A histidine on a short helical turn stood between the two regions that a 74-residue minibinder covered on its target, a DUF4352 domain-containing protein from Enterococcus faecium. In one region the target offered exposed strand edges, and in the other a mixture of acidic and nonpolar side chains. All structures and effects on binding described here were inferred by computation, not observed in experiments.

Target sequence: MGQAVEFTSGESITVTEVKPDDSISLMDPVDGEHPVVVTAIVENKTNSPISFNAHTFDIYDGNDELGRLDANTYSNNIPNEIAGGKKATVVMYFGAKGNAPYAIAYGPATWSE

Starting binder sequence: MKVTQPDTLNAQGEPRDRRNGAGTIIAEPPENLAERFGRKLARLPSARSREIMLANMTPREAREALAELRKLLA

The two are predicted to dock like this:
Amino acid sequence: MGQAVEFTSGESITVTEVKPDDSISLMDPVDGEHPVVVTAIVENKTNSPISFNAHTFDIYDGNDELGRLDANTYSNNIPNEIAGGKKATVVMYFGAKGNAPYAIAYGPATWSE
Amino acid sequence: MKVTQPDTLNAQGEPRDRRNGAGTIIAEPPENLAERFGRKLARLPSARSREIMLANMTPREAREALAELRKLLA
């Protein structure tokens, strides 16, 4: 957690925080899931705009079971493009059935508790 | 706090990440996104969630993801 990973496609990603938060009401709740809030910094290390899609992230719970992103929770303004040399702090709301420790994956990179 | 996995192989035998001379972890980008997004669309709990996921992507991404979803539903 907190380690930056630079992707050859130009984005640099750092997952800074993963925490369950039962005070969150997911917009599409599923029985047995509880909310997990994930904060990441997404930086464009290139000189040109790059696209970004939060649905690229995956979460795995303490039983290594896949959760899901609930992207419509709190209507977050998750960008779909990051200008050259700029960065965004992205807050994502996932539903996960199991408990910590959580792991967040973006392609081959994984941030673990 | 834990860091990303070190320079070890993934299930395909490829390096997952590696360090450059400045100590920054370098990784290959996610692959097969259209197929992955199609599978994710199929797993969403409602039609509204699918609408929101599609609205969060570019028109090209949405078109490709829907094509993959249609293959899964065929």
């Amino acid at each position: 957690m907190g380690q930056a990973v630079e992707f050859t496609s130009g984005e640099s990603i750092t997952v800074t925080e993963v925490k369950p938060d039962d005070s969150i009401s997911l917009m599409d709740p599923v029985d047995g899931e509880h909310p997990v809030v994930v904060t990441a910094i997404v930086e464009n290390k290139t000189n040109s705009p790059i696209s970004f899609n939060a649905h690229t992230f995956d979460i795995y719970d303490g039983n290594d079971e896949l959760g899901r992103l609930d992207a419509n929770t709190y209507s977050n303004n998750i960008p779909n493009e990051i200008a050259g040399g700029k960065k965004a702090t992205v807050v994502m709301y996932f539903g996960a059935k199991g408990n910590a420790p959580y792991a967040i994956a973006y392609g081959p990179a994984t941030w673990s508790e | 706090m834990k860091v990303t996995q070190p320079d070890t192989l993934n299930a395909q035998g490829e390096p997952r990440d590696r360090r450059n001379g400045a100590g920054t972890i370098i990784a290959e980008p996610p692959e097969n996104l259209a197929e992955r997004f199609g599978r994710k669309l199929a797993r969403l709990p409602s039609a509204r969630s699918r609408e929101i996921m599609l609205a969060n992507m570019t028109p090209r991404e949405a078109r490709e993801a829907l094509a993959e979803l249609r293959k899964l539903l065929a």

The histidine, His55, lay against the binder's Phe37 and Met53. Nearby, binder Arg36 and Lys40 formed salt bridges with target Asp58, while binder Ser46 and Ser49 hydrogen-bonded to target Asp28. The binder's first strand paired with the target backbone at Ser112, and its third strand at Glu6 and Thr8. Each mutant was compared with its parent, the best design up to that point.

The first mutant, Q5L/E28D, altered two binder loops. Gln5 had no stable partner, and Glu28 hydrogen-bonded to target Thr8. The pair was expected to help, and this mutant became the parent. Leu5 settled against target Pro108 and Ala109, whereas the shorter aspartate lost the hydrogen bond and only grazed target Phe7, Thr8 and Pro108. New nonpolar contact may have outweighed the lost bond, although the substitutions were not tested separately.

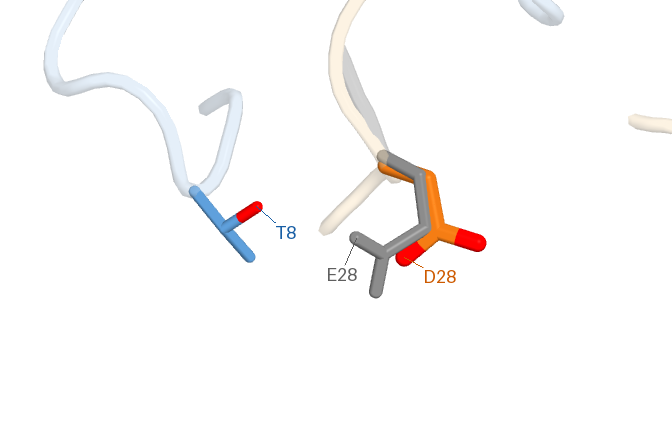
E28D is shown beside target Thr8, with the old side chain in gray, the new one in orange and the target in blue. Dashes in these pictures mark polar contacts in a single prediction; the discussion ignores those that don't recur across predictions.

In the first strand, T4S replaced a threonine whose backbone hydrogen-bonded to that of target Thr110. It was expected to make little difference, so the parent was kept. Serine formed the same bond, suggesting that the threonine methyl group contributed little.

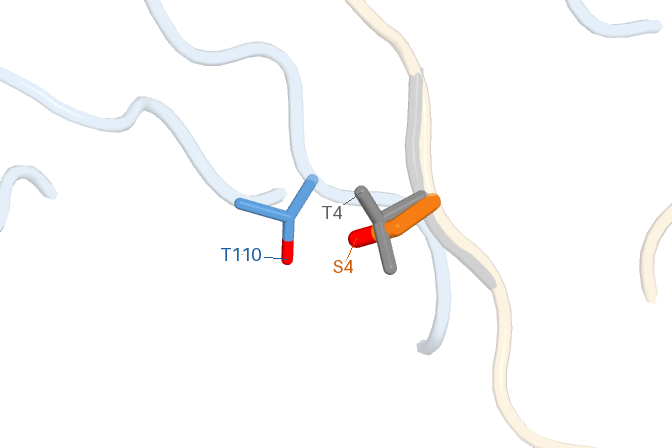
T4S is shown beside target Thr110.

A27Q/P29F changed the third strand and the loop after it. Binder Ala27 paired with the backbone of target Glu6 and Thr8 and rested on Phe7, while binder Pro29 touched target Ser9. The combination was expected to hurt. Gln27 added contacts with target Val5 and Pro108, and Phe29 reached target Phe7, Thr56 and Tyr106 through Pro108. However, binder Ile25 and Ile26 lost their packing against target Val5 and Glu6, respectively, so the added bulk may have disturbed the strand.

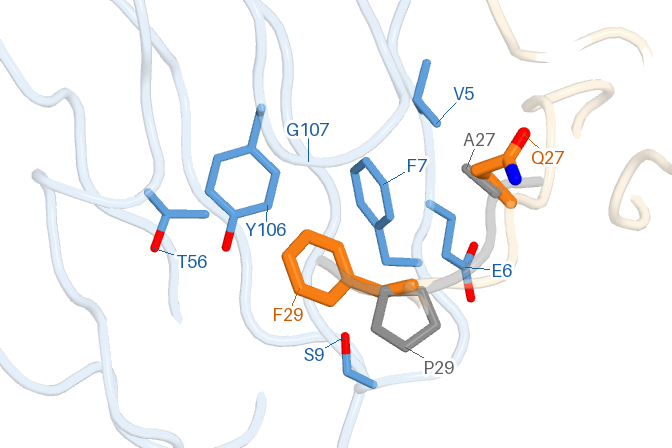
A27Q/P29F is shown among target Val5, Glu6, Phe7, Ser9, Thr56, Tyr106 and Gly107.

D28I/P29T replaced the binder aspartate that grazed target Phe7, Thr8 and Pro108, along with the proline against target Ser9. This mutant was expected to hurt binding severely. It could not be placed reliably on the target, leaving no contacts to interpret. Adjacent beta-branched residues may have suited the loop's shape poorly.

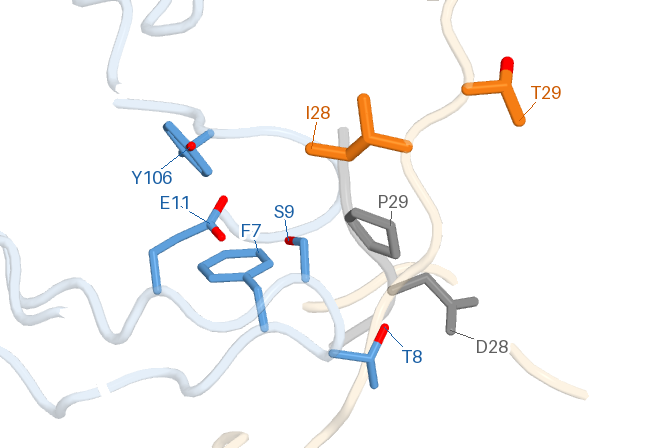
D28I/P29T is overlaid on the parent's pose near target Phe7, Thr8, Ser9, Glu11 and Tyr106.

D28N removed the charge from that same lightly engaged aspartate. No appreciable change in binding was expected. Asparagine brushed the same target residues, which suggested that a negative charge was unnecessary here.

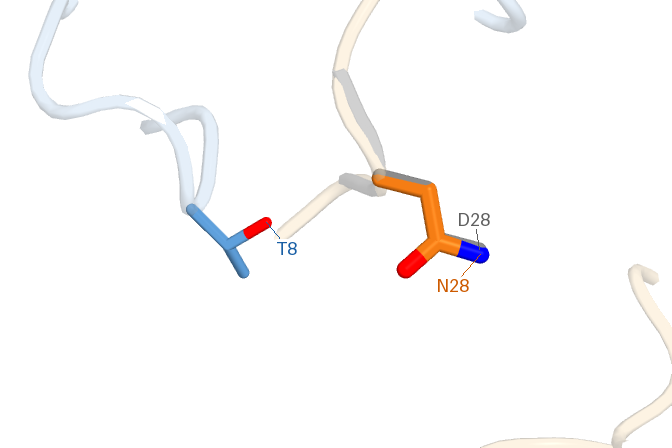
D28N is shown near target Thr8.

A27V enlarged the strand alanine that rested on target Phe7. The substitution was expected to hurt. Valine preserved the backbone pairing and also reached target Val5 and Pro108, but binder Ile25 lost its contact with Val5. Even a residue well suited to strands was apparently too large for this space.

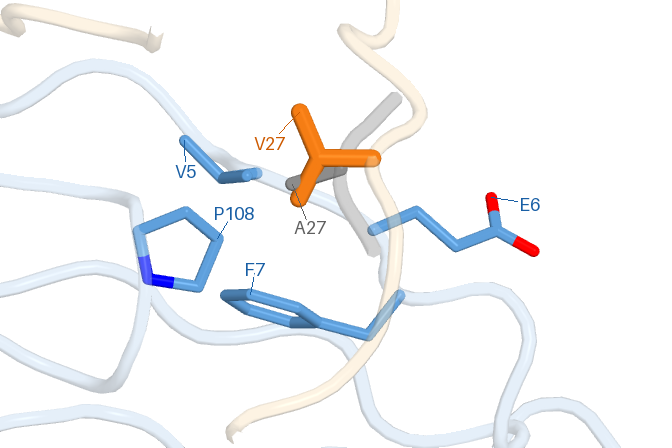
A27V is shown with target Val5, Glu6, Phe7 and Pro108.

P6E/D28E replaced a loop proline lying against target Pro108 and returned the aspartate near target Thr8 to glutamate. Together they were expected neither to help nor to hurt. Glu6 kept the packing and added a backbone hydrogen bond to Pro108, and Glu28 recovered the bond to Thr8. These bonds may have done little more than replace bonds to water. The parent remained Q5L/E28D.

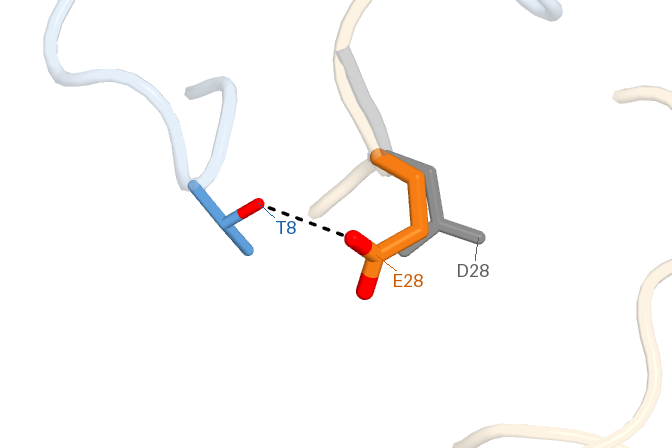
D28E is shown beside target Thr8.

In the first helix, R43A shortened an arginine that lay on target Leu66 and hydrogen-bonded to the backbone of Leu66 and Gly67. Binding was expected to stay about the same. Alanine made no lasting contact, while binder Phe37 gained one with target Thr56. The arginine's interactions thus appeared dispensable.

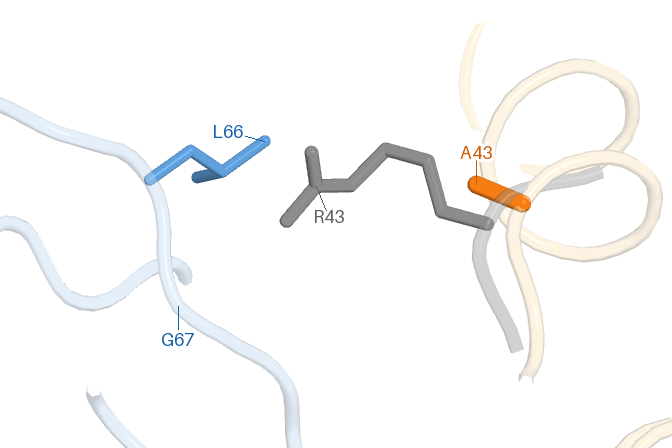
R43A is shown with target Leu66 and Gly67.

A27V/R43I placed branched side chains at both the alanine on target Phe7 and the arginine on target Leu66. The double substitution was expected to hurt. Ile43 only skimmed Leu66, and Val27 again met target Val5 as binder Ile25 lost it. Since A27V alone had been unfavorable, the valine was probably sufficient to explain the result.

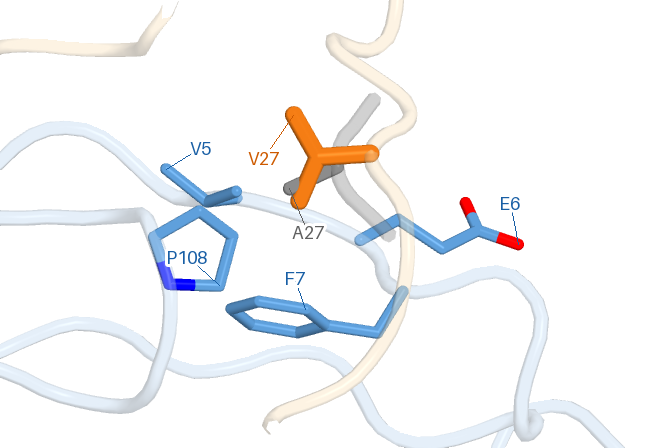
The A27V substitution of this mutant is shown with target Val5, Glu6, Phe7 and Pro108.

T24H altered a third-strand threonine in marginal contact with target Glu6. Its expected effect was negligible, and it was not retained. Histidine both packed against Glu6 and hydrogen-bonded to it, but the cost of stripping water from these polar groups may have canceled the gain.

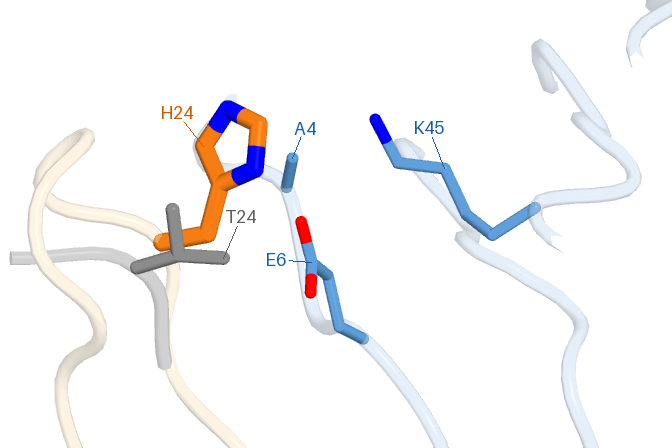
T24H is shown near target Ala4, Glu6 and Lys45.

L33F/S49H involved two helices. Leu33 in the first brushed target Thr56, and Ser49 in the second hydrogen-bonded to target Asp28. These changes were expected to hurt. Phe33 found no stable partner, while His49 lay against target Asp28 and bonded to its backbone. Binder Arg48 gained a salt bridge to that aspartate, but binder Arg36 lost its bridge to target Asp58, and binder Arg43 lost its bonds to the target backbone. Either larger residue could have shifted the helices.

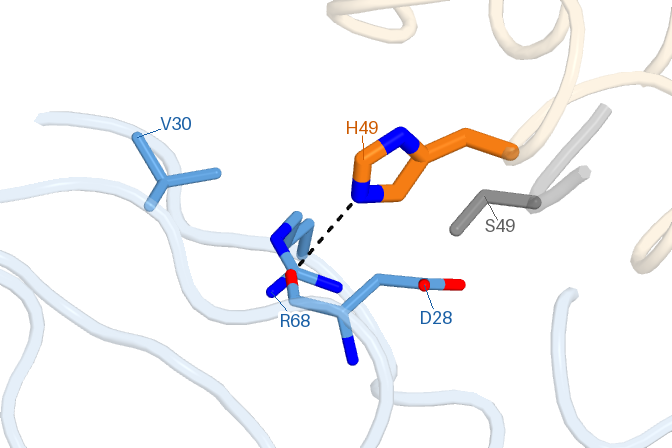
S49H is shown with target Asp28, Val30 and Arg68.

F37K put lysine in place of the first-helix phenylalanine that lay against target His55. The exchange was expected to hurt. Lysine left the histidine and made only glancing contact with target Asn53. A flexible, charged chain was probably a poor substitute for a broad aromatic surface.

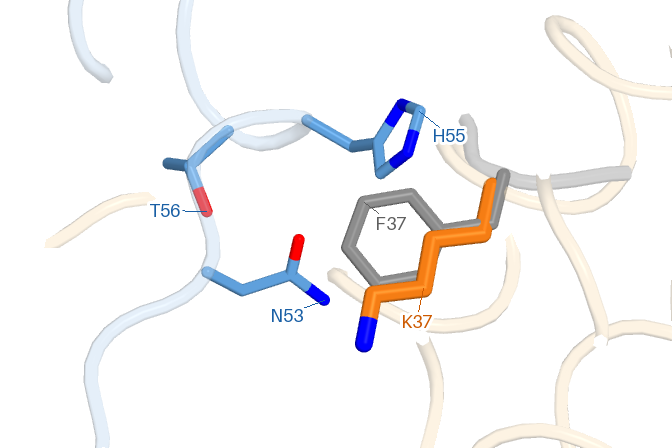
F37K is shown with target Asn53, His55 and Thr56.

N20F/K40R changed a second-strand asparagine that grazed target Glu6, and a first-helix lysine that formed a salt bridge with target Asp58 and bonded to the backbone of target His55 and Phe57. The pair was expected to hurt binding. Phe20 made no persistent contact. Arg40 kept the salt bridge and the bond to His55 but lost the bond to Phe57. Lysine's compact ammonium group may have fitted these acceptors better, although an effect of Phe20 could not be excluded.

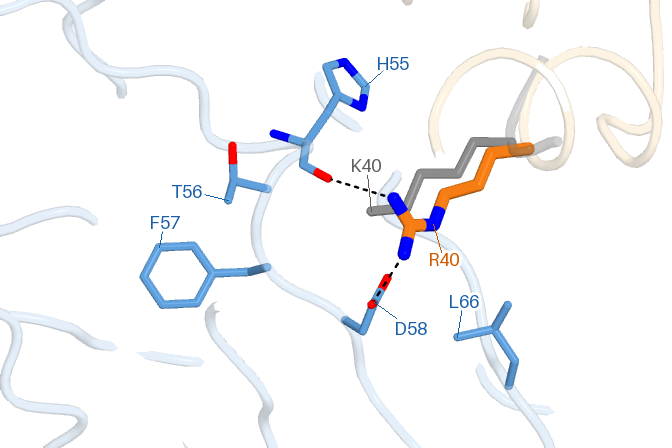
K40R is shown among target His55, Thr56, Phe57, Asp58 and Leu66.

D17A removed a second-strand carboxylate that had no regular contact with the target. It was expected to help, and Ala17 joined Leu5 and Asp28 in the new parent. Alanine likewise stayed clear of the target, but binder Arg16, Thr24 and Phe37 gained packing against target Pro108, Glu6 and Thr56, respectively. The benefit was presumably indirect, perhaps arising from the binder's conformation or from less repulsion toward an acidic target.

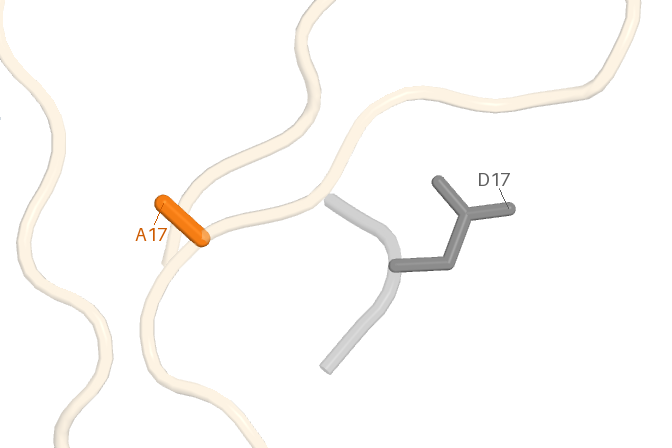
D17A is shown with the earlier binder overlaid on the new pose and no target residue close enough to draw.

L5T/A27R replaced the loop leucine, now only lightly touching target Pro108 and Ala109, and the alanine on target Phe7. This combination was expected to hurt greatly. Thr5 lay against Ala109, and Arg27 kept the strand pairing while contacting Phe7 and Pro108. Binder Arg16 and Phe37 lost their recently gained contacts. Crowding at position 27 was a plausible cause, though the threonine's share was unknown.

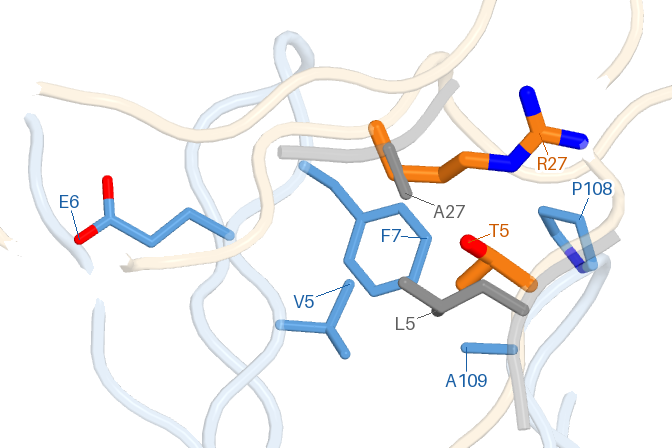
L5T/A27R is shown with target Val5, Glu6, Phe7, Pro108 and Ala109.

A27M gave the same alanine position, against target Phe7, a long and flexible nonpolar side chain. On its own it was expected to hurt severely. Methionine spread over target Val5, Phe7, Pro108 and Ala109, while binder Arg16 lost target Pro108 and binder Ile52 lost target Ala71. Polar, charged and nonpolar replacements had all appeared in poorer mutants, pointing to size as the likely difficulty.

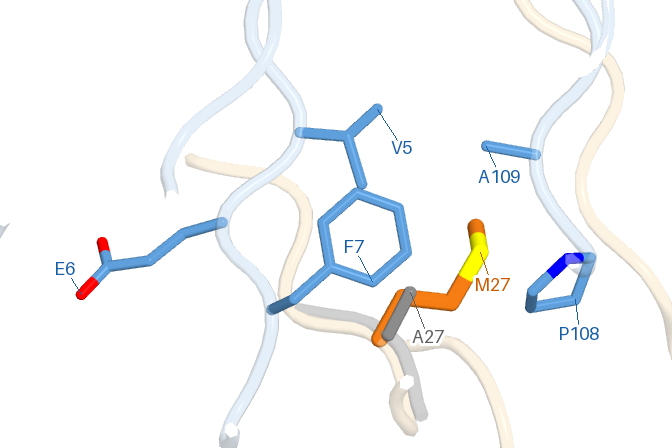
A27M is shown among target Val5, Glu6, Phe7, Pro108 and Ala109.

F37Q/E61A removed the ring that, in this parent, covered target Asn53, His55 and Thr56, along with a third-helix glutamate that brushed Asn53. The mutant was expected to hurt binding. Gln37 retained only His55, Ala61 had no stable contact, and binder Arg36 lost its bond to the backbone of target Thr56. In view of F37K, loss of the ring was the likelier cause.

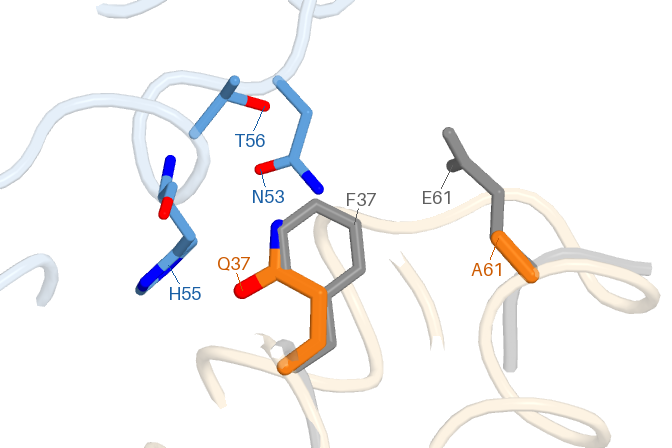
F37Q/E61A is shown with target Asn53, His55 and Thr56.

T4S/P29Q replaced the threonine paired with target Thr110 and the loop proline against target Ser9. The two were expected to help, and both were kept. Ser4 preserved the pairing. Gln29 still touched Ser9, and its backbone now hydrogen-bonded to target Thr8, perhaps through the amide hydrogen that proline lacks. Farther away, binder Ile52 gained target Met27 and Tyr74, and binder Asn56 also reached Tyr74, although binder Phe37 lost target Thr56. Because T4S alone had been neutral in an earlier parent, P29Q probably supplied the benefit.

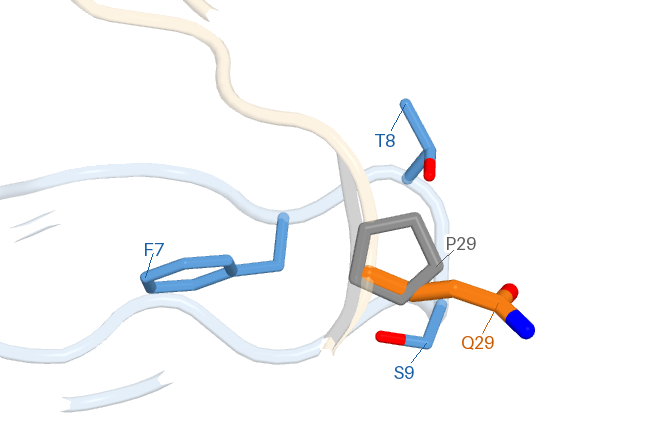
P29Q is shown beside target Phe7, Thr8 and Ser9.

The best design overall therefore carried T4S/Q5L/D17A/E28D/P29Q. Together these substitutions were expected to help greatly relative to the starting binder, and the interface was predicted with confidence.

Final binder sequence: MKVSLPDTLNAQGEPRARRNGAGTIIADQPENLAERFGRKLARLPSARSREIMLANMTPREAREALAELRKLLA

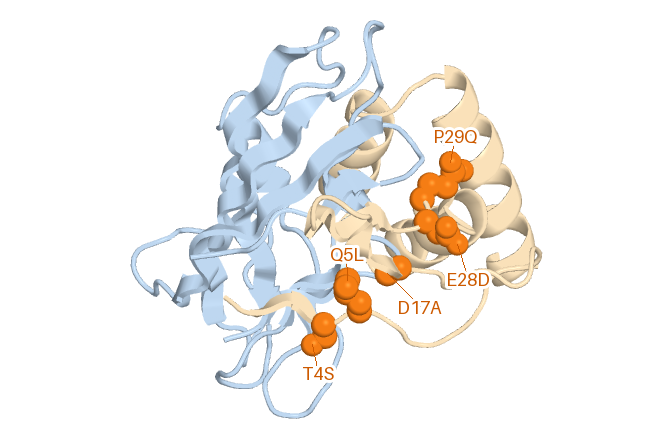
The final complex is shown with the target in pale blue, the binder in pale orange and the side chains that differ from the start as orange spheres.

The predictions favored a binder that paired with both target strand edges, using positions 2 and 4 against target Ser112 and Thr110, and positions 25 and 27 against target Glu6 and Thr8. They preferred a small alanine at 27, with a polar residue at 28 and a glutamine at 29 whose backbone extended the hydrogen bonding. Leucine at 5 accompanied an improvement, and alanine was preferred to aspartate at 17, away from the interface. In the helical region, the favored designs kept an aromatic ring at 37 against target His55, Arg36 and Lys40 at target Asp58, serines at 46 and 49 beside target Asp28, and a nonpolar Ile52 near target Ala71 and Tyr74. The predictions argued against enlarging position 27, removing the ring at 37, or placing isoleucine and threonine together at 28 and 29. Extra contacts alone were a poor guide, particularly where a larger side chain gained them at its neighbors' expense.